A nanobody against a Bifidobacterium breve ATPase, round by round

The target is an AAA family ATPase from Bifidobacterium breve, shown here as a stretch that may be one domain of it.

Target sequence: MARIDLMNNERARSFFDGDLDVSRILRNISLETGVPITTDTLVLLDEIQECPRALTALKYFCEDAREYHVIATGSYMGIARHAGRTRSAKSVR

Starting nanobody, with residues numbered sequentially along the chain: QVQLVESGGGLVQAGGSLRLSCAVSGRTSSINSMGWFRQAPGKEREFVAGITWSDGSSYVADSAKGRFTISRDNAKNSVYLQMDSLKPEDTALYYCAATRALFGGDFWPEDLFDYWGQGTQVTVSS

Predicted complex (target, then binder):
Amino acid sequence: MARIDLMNNERARSFFDGDLDVSRILRNISLETGVPITTDTLVLLDEIQECPRALTALKYFCEDAREYHVIATGSYMGIARHAGRTRSAKSVR
Amino acid sequence: QVQLVESGGGLVQAGGSLRLSCAVSGRTSSINSMGWFRQAPGKEREFVAGITWSDGSSYVADSAKGRFTISRDNAKNSVYLQMDSLKPEDTALYYCAATRALFGGDFWPEDLFDYWGQGTQVTVSS
């Protein structure tokens, strides 16, 4: 398992800056975690609400690399259900 | 606590159609994804289809691609599984399940699903 805590790892949040090239992102996660990433490796992105571009990247994994086991956790649905409450809420979808 | 109630199961002839419904109630604010799983007699429970609650992005297992469609109605807190061109091998107990997880691929492990319905039986006769 290659686990990234997007709340507490500022370097890892930067992996999602610029273009969202799934191969580059996976390579950076592998280097950061010390875990080789194959199609059998679970990649876990914790607290994804802390990195909205990582949420966007899930779409590109779905389109370009569906065979990789990429899973994200966090309060994404809670953010969407409270959009009226968070006046500065952005496109974190 | 989240409650899930499935409905719409039954007996149908091969080639027929059924629509399963899953009504979601309780503290739904933490749900990010919903899925349908099924368990045939003597087999392990398997993923059938899943949907991201917020944007409706959907995933369908290879065994059901082109035949099954998952959809949602956020106003009614409900998820649906439209099953067309049913085969006897689709006979199973179908479960609705919910999770806080989001998925960037076709791997939807049941271990990540925190909430489960009781299941609804689908029987496809030849």

Every structure and every outcome described here is computed by a model; none of it has been measured in an experiment.

1. Round 1 starts from the starting nanobody, which is the best design so far, and makes three changes in the binder's CDR3 loop: glycine 104 to valine, aspartate 106 to threonine and phenylalanine 107 to tyrosine. Gly104 pairs backbone to backbone with the target's Cys62 and Val70. Asp106 forms a salt bridge and a backbone hydrogen bond with the target's Arg66, and Phe107 packs against the target's His69 and Ile71. Claim: this variant and the best design so far are predicted to bind the target about equally. True or false?
Result: False; the variant is predicted to bind far worse, and the starting nanobody stays the best design so far. The model settles on no reliable placement, so there are no new contacts to read. Losing the charge pair with Arg66 may contribute, but three changes made together cannot be told apart.

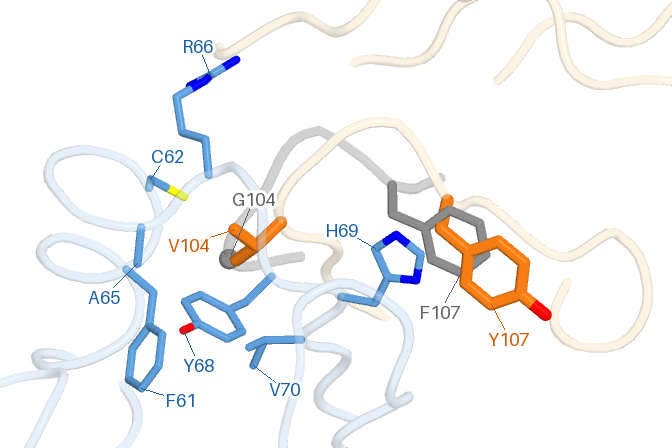
Close-up of glycine 104 to valine and phenylalanine 107 to tyrosine, with the old side chains in gray, the new ones in orange and target residues including Phe61, Cys62, Arg66, His69 and Val70 in blue. In every panel, a dashed line is a polar contact in that particular model; the text goes by what most predictions agree on, which may be fewer bonds.

2. Round 2 makes a single change to the best design so far: glycine 104 to valine. Gly104 has no side chain, and its backbone pairs with the backbones of the target's Cys62 and Val70. What is this change predicted to do to binding?
Result: It is predicted to weaken binding greatly, so glycine stays. The computed complex is too uncertain to show what Val104 would touch. One plausible reason is size: valine adds bulk at a close backbone contact while the rest of the loop is unchanged.

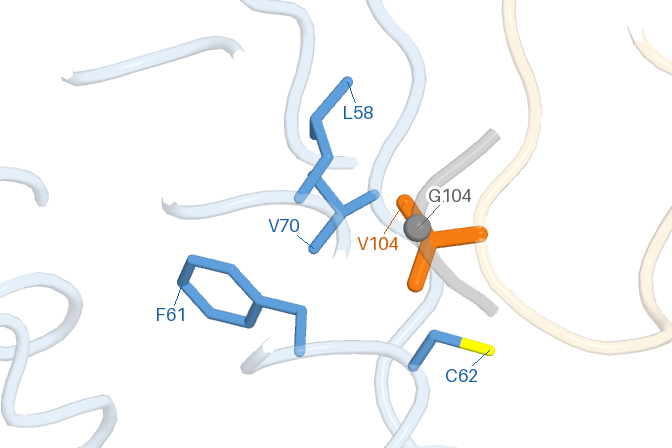
Close-up of glycine 104 to valine, with the target's Leu58, Phe61, Cys62 and Val70.

3. Round 3 makes three changes to the best design so far: serine 54 to glutamate in CDR2, and leucine 102 to isoleucine and phenylalanine 107 to valine in CDR3. Ser54 packs against the target's Tyr76. Leu102 packs on the target's Leu58 and pairs through its backbone with Ala72, while Phe107 lies against His69 and Ile71. Statement: these changes would impair recognition of the target. True?
Result: True; recognition is predicted to be much impaired, and none of the three is kept. No dependable pose emerges. The loss of the aromatic ring at 107 is a likely contributor, though the round does not isolate it.

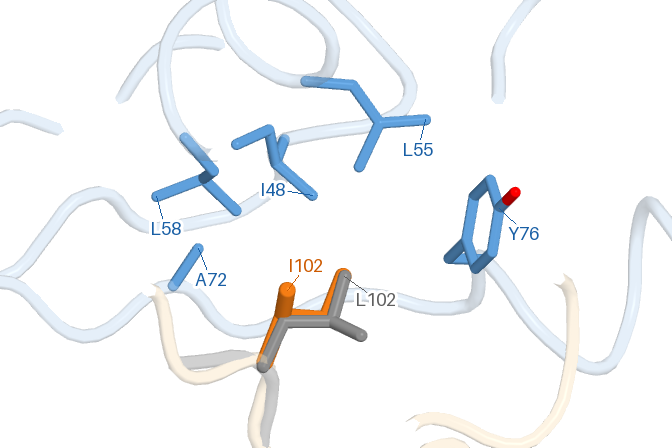
Close-up of leucine 102 to isoleucine, the variant laid onto the earlier design's pose, with the target's Ile48, Leu55, Leu58, Ala72 and Tyr76.

4. Round 4 makes three changes to the best design so far: aspartate 55 to glutamate in CDR2, and leucine 102 to tryptophan and aspartate 106 to threonine in CDR3. Asp55 has no steady contact with the target. Leu102 packs on Leu58 and pairs with the backbone of Ala72, and Asp106 holds Arg66 by charge and backbone. Compare this variant with the best design so far: which is predicted to bind the target more tightly?
Result: The variant is, so Glu55, Trp102 and Thr106 are carried forward. In a shifted pose, Trp102 keeps its backbone pairing with Ala72 and packs on the target's Ile48, Leu55, Leu58, Ala72 and Thr73. Glu55 only grazes Leu55, Thr106 only grazes Arg66, and the binder's Tyr59 gives up its packing on Arg66. The broad, greasy surface of tryptophan probably outweighs the lost salt bridge, although the three changes arrive together.

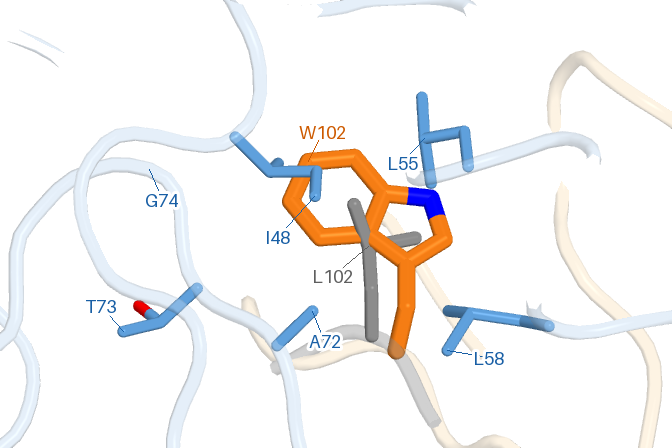
Close-up of leucine 102 to tryptophan, the old binder laid onto the new pose, with the target's Ile48, Leu55, Leu58, Ala72, Thr73 and Gly74.

5. Round 5 makes one change to the best design so far: glycine 104 to arginine. Gly104 still pairs through its backbone with the target's Cys62 and Val70. Claim: this variant and the best design so far are predicted to bind the target about equally. True or false?
Result: False; the variant is predicted to bind far worse, and glycine remains. The model cannot place the complex with confidence. A long, charged side chain is probably a poor match for the uncharged residues beside this position.

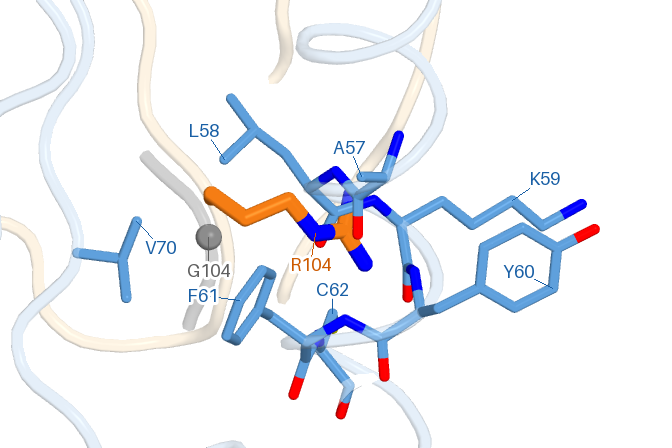
Close-up of glycine 104 to arginine, the variant laid onto the earlier design's pose, with target residues including Leu58, Lys59, Phe61, Cys62 and Val70.

6. Round 6 makes two changes to the best design so far: glycine 104 to valine and phenylalanine 107 to tyrosine. Gly104 offers only its backbone, paired with Cys62 and Val70 of the target, and Phe107 packs on His69 and Ile71. What are these changes predicted to do to binding?
Result: They are predicted to strengthen it, so Val104 and Tyr107 are carried forward. The pose shifts again. Val104 now packs on the target's Phe61, Cys62 and Val70, keeping its backbone pairing with Val70, and Tyr107 adds Leu42 to its contacts. In CDR2, Ser57 gains packing on Cys62, Ser58 gains a backbone hydrogen bond to Arg66, and Tyr59 moves from Cys62 to Arg66. Trp102 loses Thr73. This design equals the round 1 variant plus Glu55 and Trp102, so the wide tryptophan contact may be what lets Val104 fit.

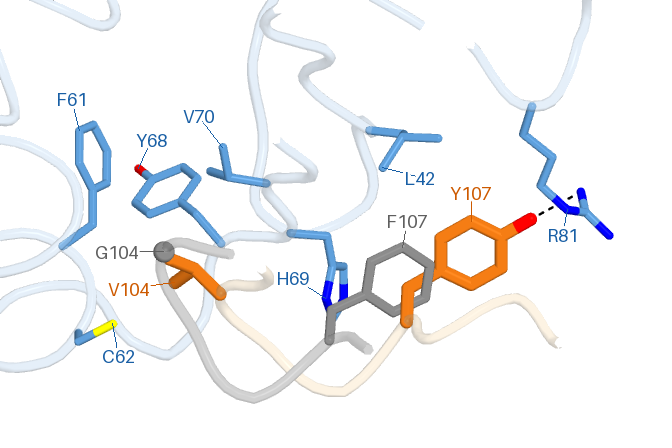
Close-up of glycine 104 to valine and phenylalanine 107 to tyrosine, with target residues including Leu42, Phe61, Cys62, His69 and Val70.

7. Round 7 makes three changes to the best design so far: tyrosine 59 to aspartate in CDR2, and aspartate 111 to proline and tyrosine 115 to valine in CDR3. Tyr59 packs on the target's Arg66; Asp111 and Tyr115 have no steady contact with the target. Statement: these changes would impair recognition of the target. True?
Result: True; recognition is predicted to be much impaired, and all three are dropped. No trustworthy pose is available. Replacing the ring of Tyr59 with a small acid removes packing surface, which may matter, but proline 111 or valine 115 could equally be to blame.

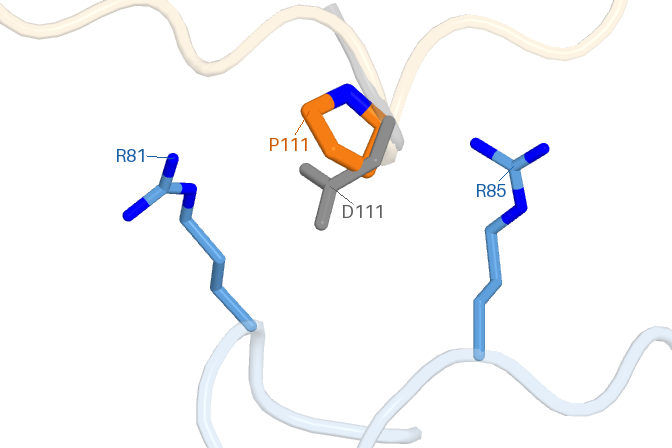
Close-up of aspartate 111 to proline, the variant laid onto the earlier design's pose, with the target's Arg81 and Arg85.

8. Round 8 makes three CDR3 changes to the best design so far: tryptophan 102 to glutamine, phenylalanine 103 to methionine and valine 104 to glutamate. Trp102 packs on the target's Ile48, Leu55, Leu58 and Ala72 and pairs with the backbone of Ala72. Phe103 packs on Ile71, and Val104 sits against Phe61, Cys62 and Val70. Compare this variant with the best design so far: which is predicted to bind the target more tightly?
Result: The best design so far does, by a large margin, and it stands unchanged. The variant's position on the target is left unresolved. Polar and charged groups at 102 and 104 would face a largely greasy surface, a likely though unseparated cause.

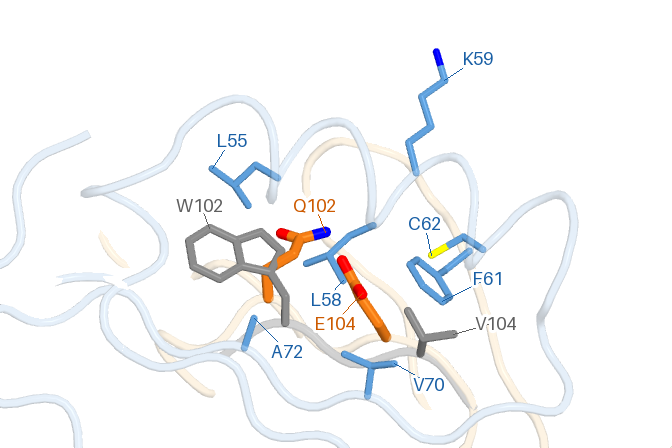
Close-up of tryptophan 102 to glutamine and valine 104 to glutamate, the variant laid onto the earlier design's pose, with target residues including Leu55, Leu58, Phe61, Cys62 and Val70.

9. Round 9 makes two CDR3 changes to the best design so far: arginine 100 to threonine and valine 104 to phenylalanine. Arg100 only brushes the target's Ser75, whereas Val104 packs on Phe61, Cys62 and Val70. Claim: this variant and the best design so far are predicted to bind the target about equally. True or false?
Result: False; the variant is predicted to bind far worse, and Arg100 and Val104 stay. The interface cannot be read with any confidence. Phenylalanine is greasy like valine but much larger, so crowding at 104 is a reasonable guess.

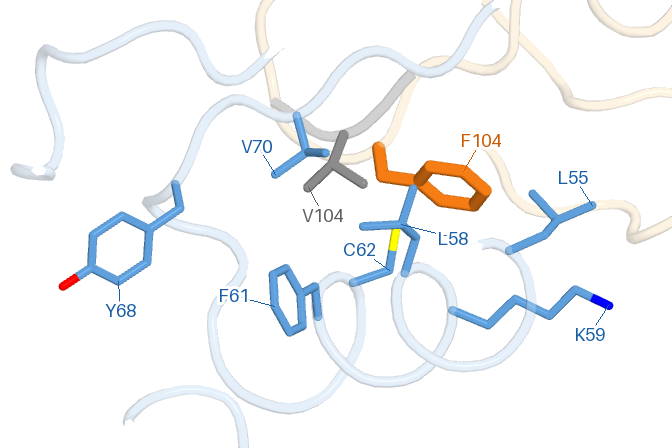
Close-up of valine 104 to phenylalanine, with target residues including Leu58, Phe61, Cys62, Tyr68 and Val70.

10. Round 10 makes one change to the best design so far: tryptophan 102 to tyrosine. Trp102 packs on the target's Ile48, Leu55, Leu58 and Ala72, and its backbone pairs with that of Ala72. What is this change predicted to do to binding?
Result: It is predicted to weaken binding greatly, so tryptophan stays. The model offers no firm pose. Tyrosine is aromatic too, but it is smaller and carries a hydroxyl, so it probably covers this greasy patch less well.

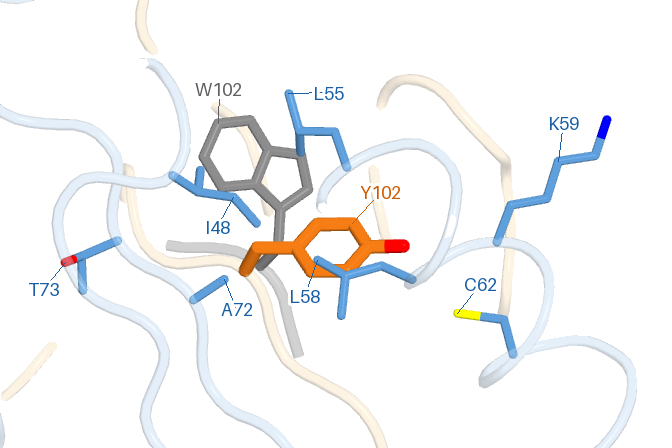
Close-up of tryptophan 102 to tyrosine, the variant laid onto the earlier design's pose, with target residues including Ile48, Leu55, Leu58, Ala72 and Thr73.

11. Round 11 makes two changes to the best design so far, each bringing back a starting residue: tryptophan 102 to leucine and threonine 106 to aspartate. Trp102 covers Ile48, Leu55, Leu58 and Ala72 of the target and pairs with the backbone of Ala72. Thr106 makes a backbone hydrogen bond to His69. Statement: these changes would impair recognition of the target. True?
Result: True; recognition is predicted to be much impaired, and neither change is kept. No clear set of contacts replaces the old one. Leucine has far less surface than tryptophan, which may explain much of the loss, but the effect of Asp106 is not isolated.

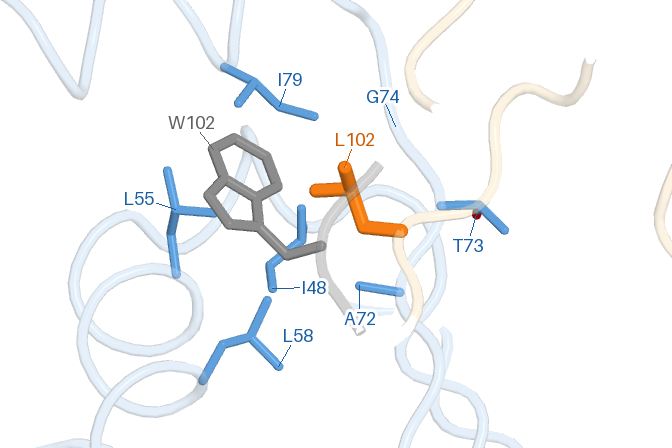
Close-up of tryptophan 102 to leucine, with target residues including Ile48, Leu55, Leu58, Ala72 and Thr73.

12. Round 12 makes one change to the best design so far: valine 104 to methionine. Val104 packs on the target's Phe61, Cys62 and Val70 and pairs with the backbone of Val70. Compare this variant with the best design so far: which is predicted to bind the target more tightly?
Result: The best design so far does, by a wide margin, and valine is retained. The variant has no pose worth interpreting. Methionine is also greasy, so the likelier problem is its longer side chain.

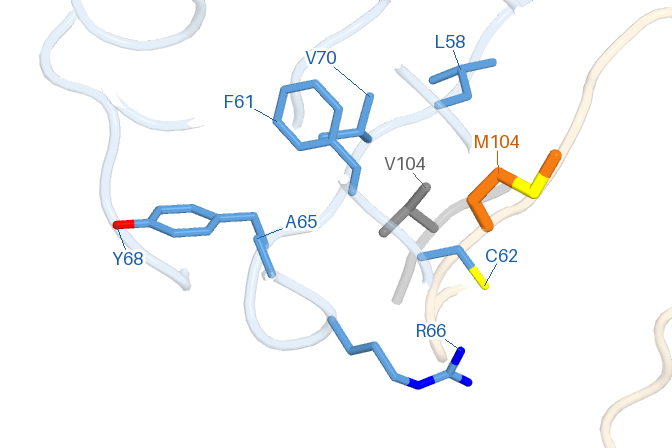
Close-up of valine 104 to methionine, with target residues including Leu58, Phe61, Cys62, Arg66 and Val70.

13. Round 13 makes three changes to the best design so far: serine 29 to leucine in CDR1, and phenylalanine 103 to tyrosine and valine 104 to asparagine in CDR3. Ser29 has no steady contact with the target, Phe103 packs on Ile71, and Val104 packs on Phe61, Cys62 and Val70. Claim: this variant and the best design so far are predicted to bind the target about equally. True or false?
Result: False; the variant is predicted to bind far worse, and all three changes are set aside. The modelled placement is not reliable. Asparagine is close to valine in size but polar, so it may suit the greasy neighbors of 104 poorly; the other two changes may also contribute.

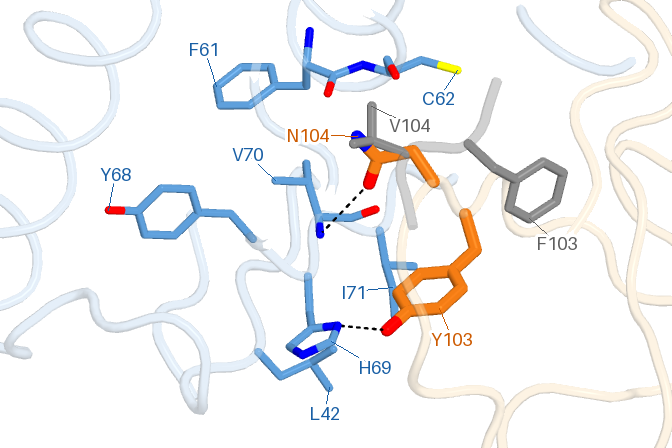
Close-up of valine 104 to asparagine and phenylalanine 103 to tyrosine, with target residues including Phe61, Cys62, His69, Val70 and Ile71.

14. Round 14 makes two CDR3 changes to the best design so far: alanine 101 to tyrosine and leucine 112 to threonine. Ala101 lightly touches the target's Ala72 and Thr73, and Leu112 packs on Ile71. What are these changes predicted to do to binding?
Result: They are predicted to weaken binding greatly, so Ala101 and Leu112 stay. The new contacts remain unknown. Threonine offers Ile71 a smaller, more polar partner than leucine does, but the bulk of Tyr101 could matter as much.

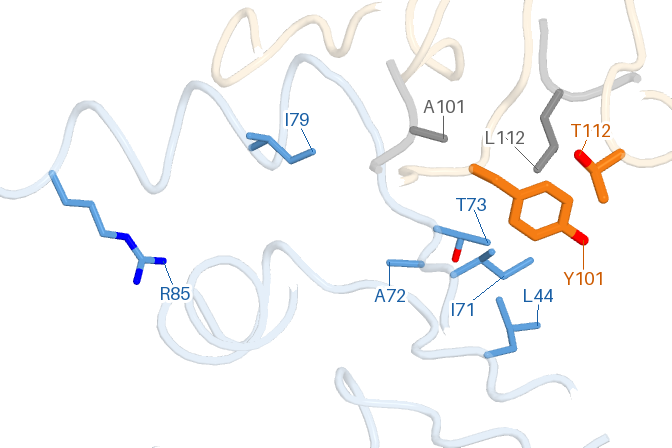
Close-up of alanine 101 to tyrosine and leucine 112 to threonine, with target residues including Leu44, Ile71, Ala72, Thr73 and Ile79.

15. Round 15 makes one change to the best design so far: serine 58 to alanine, in CDR2. Ser58 makes a hydrogen bond to the target's Arg66 through its backbone, not its side chain. Statement: this change would impair recognition of the target. True?
Result: Not true; recognition is predicted to improve, and Ala58 is carried forward. The backbone bond to Arg66 survives. As the pose shifts, Tyr59 regains packing on Cys62, Arg100 packs on Met77, and Val104 reaches Leu58. The lost hydroxyl had no contact of its own, so removing it probably costs little; why the pose improves is less clear.

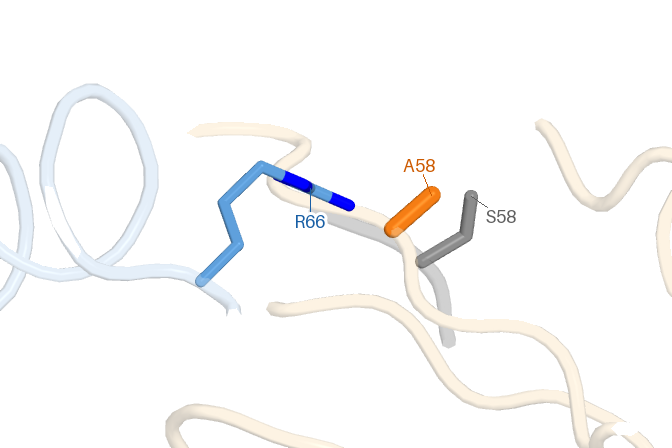
Close-up of serine 58 to alanine, with the target's Arg66.

16. Round 16 makes three changes to the best design so far, all bringing back starting residues: tryptophan 102 to leucine, valine 104 to glycine and tyrosine 107 to phenylalanine. Trp102 packs on the target's Ile48, Leu55, Leu58 and Ala72; Val104 on Leu58, Phe61 and Val70; Tyr107 on Leu42, His69 and Ile71. The first two also pair by backbone with Ala72 and Val70. Compare this variant with the best design so far: which is predicted to bind the target more tightly?
Result: The best design so far does, by a large margin, and it keeps all three residues. The variant's pose is too doubtful to list contacts. Giving up bulk at both 102 and 104 probably uncovers greasy target surface, though the shares cannot be divided.

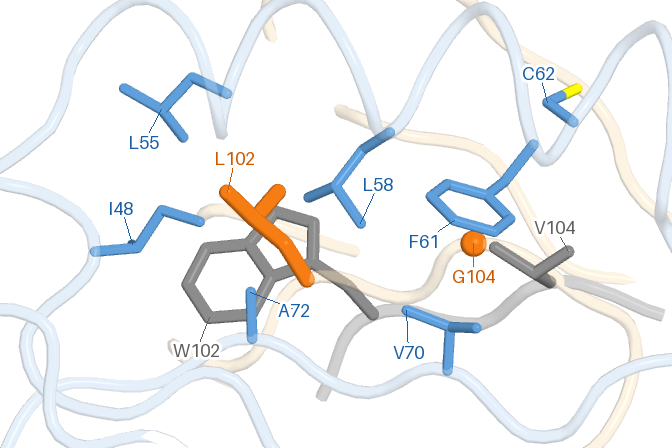
Close-up of tryptophan 102 to leucine and valine 104 to glycine, with target residues including Ile48, Leu55, Leu58, Phe61 and Val70.

17. Round 17 makes three changes to the best design so far: serine 29 to threonine and asparagine 32 to tryptophan in CDR1, and tyrosine 59 to glutamine in CDR2. Ser29 has no steady contact with the target, Asn32 only skims Tyr76, and Tyr59 packs on Cys62 and Arg66. Claim: this variant and the best design so far are predicted to bind the target about equally. True or false?
Result: False; the variant is predicted to bind far worse, and none of the changes is kept. Here the new contacts can be read. Trp32 packs on the target's Ile48 and Leu55, but Trp102 loses Ile48, Gln59 merely grazes Cys62 and Arg66, and Thr29 still touches nothing steadily. The new tryptophan may be competing with Trp102, yet these contacts do not fully explain so large a drop.

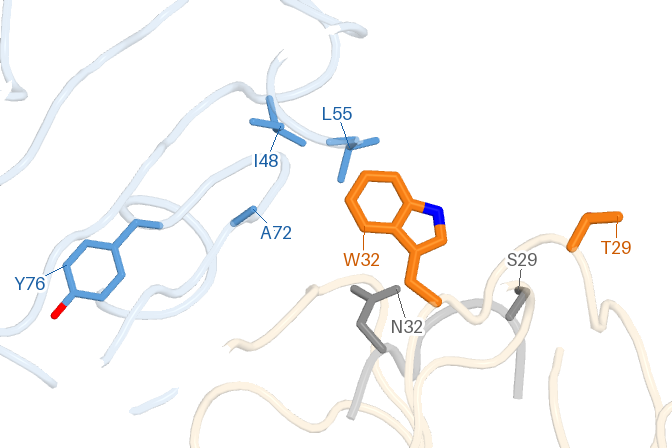
Close-up of asparagine 32 to tryptophan and serine 29 to threonine, with the target's Ile48, Leu55, Ala72 and Tyr76.

The overall best is the design from round 15. It differs from the starting nanobody by Glu55, Ala58, Trp102, Val104, Thr106 and Tyr107, and is predicted to bind far better.

Final nanobody sequence: QVQLVESGGGLVQAGGSLRLSCAVSGRTSSINSMGWFRQAPGKEREFVAGITWSEGSAYVADSAKGRFTISRDNAKNSVYLQMDSLKPEDTALYYCAATRAWFVGTYWPEDLFDYWGQGTQVTVSS

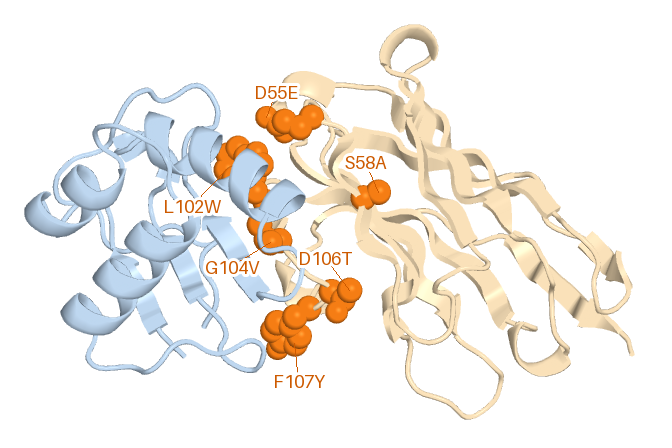
The whole final complex, with the target in pale blue, the binder in pale orange and the side chains that differ from the start as orange spheres.

What this target wants from a binder

The predictions favor a CDR3 that lays greasy and aromatic side chains over the target's largely greasy surface. Position 102 wants tryptophan, spread over Ile48, Leu55, Leu58 and Ala72. Tyrosine alone is predicted to be far worse there, and leucine and glutamine also fare badly, though only alongside other changes.

Position 104 wants valine, but only in the right setting: it fails in the starting loop and succeeds once Trp102 and Glu55 are present and Tyr107 comes with it. In that setting methionine alone fails, and phenylalanine, glutamate and asparagine fail in company. A compact, greasy side chain is the safest reading.

Position 107 favors an aromatic ring, with tyrosine reaching Leu42, His69 and Ile71, though it is never tested alone. Phe103, Pro109 and Leu112 all pack on Ile71; the changes tried at 103 and 112 fail only in combination, and 109 is never changed.

In CDR2, Tyr59 packs on Cys62 and Arg66, and both replacements, aspartate and glutamine, appear in failing combinations, so keeping the ring is sensible. Alanine suits position 58, where the backbone does the bonding. The starting salt bridge to Arg66 seems dispensable, since Thr106 belongs to the best design, but its own effect is never isolated, nor is that of Glu55.

What the predictions advise against is charge or polarity at 102 and 104, long or bulky side chains at 104, and judging a change apart from its neighbors. They also give no support to adding a tryptophan at 32 while trading away Tyr59.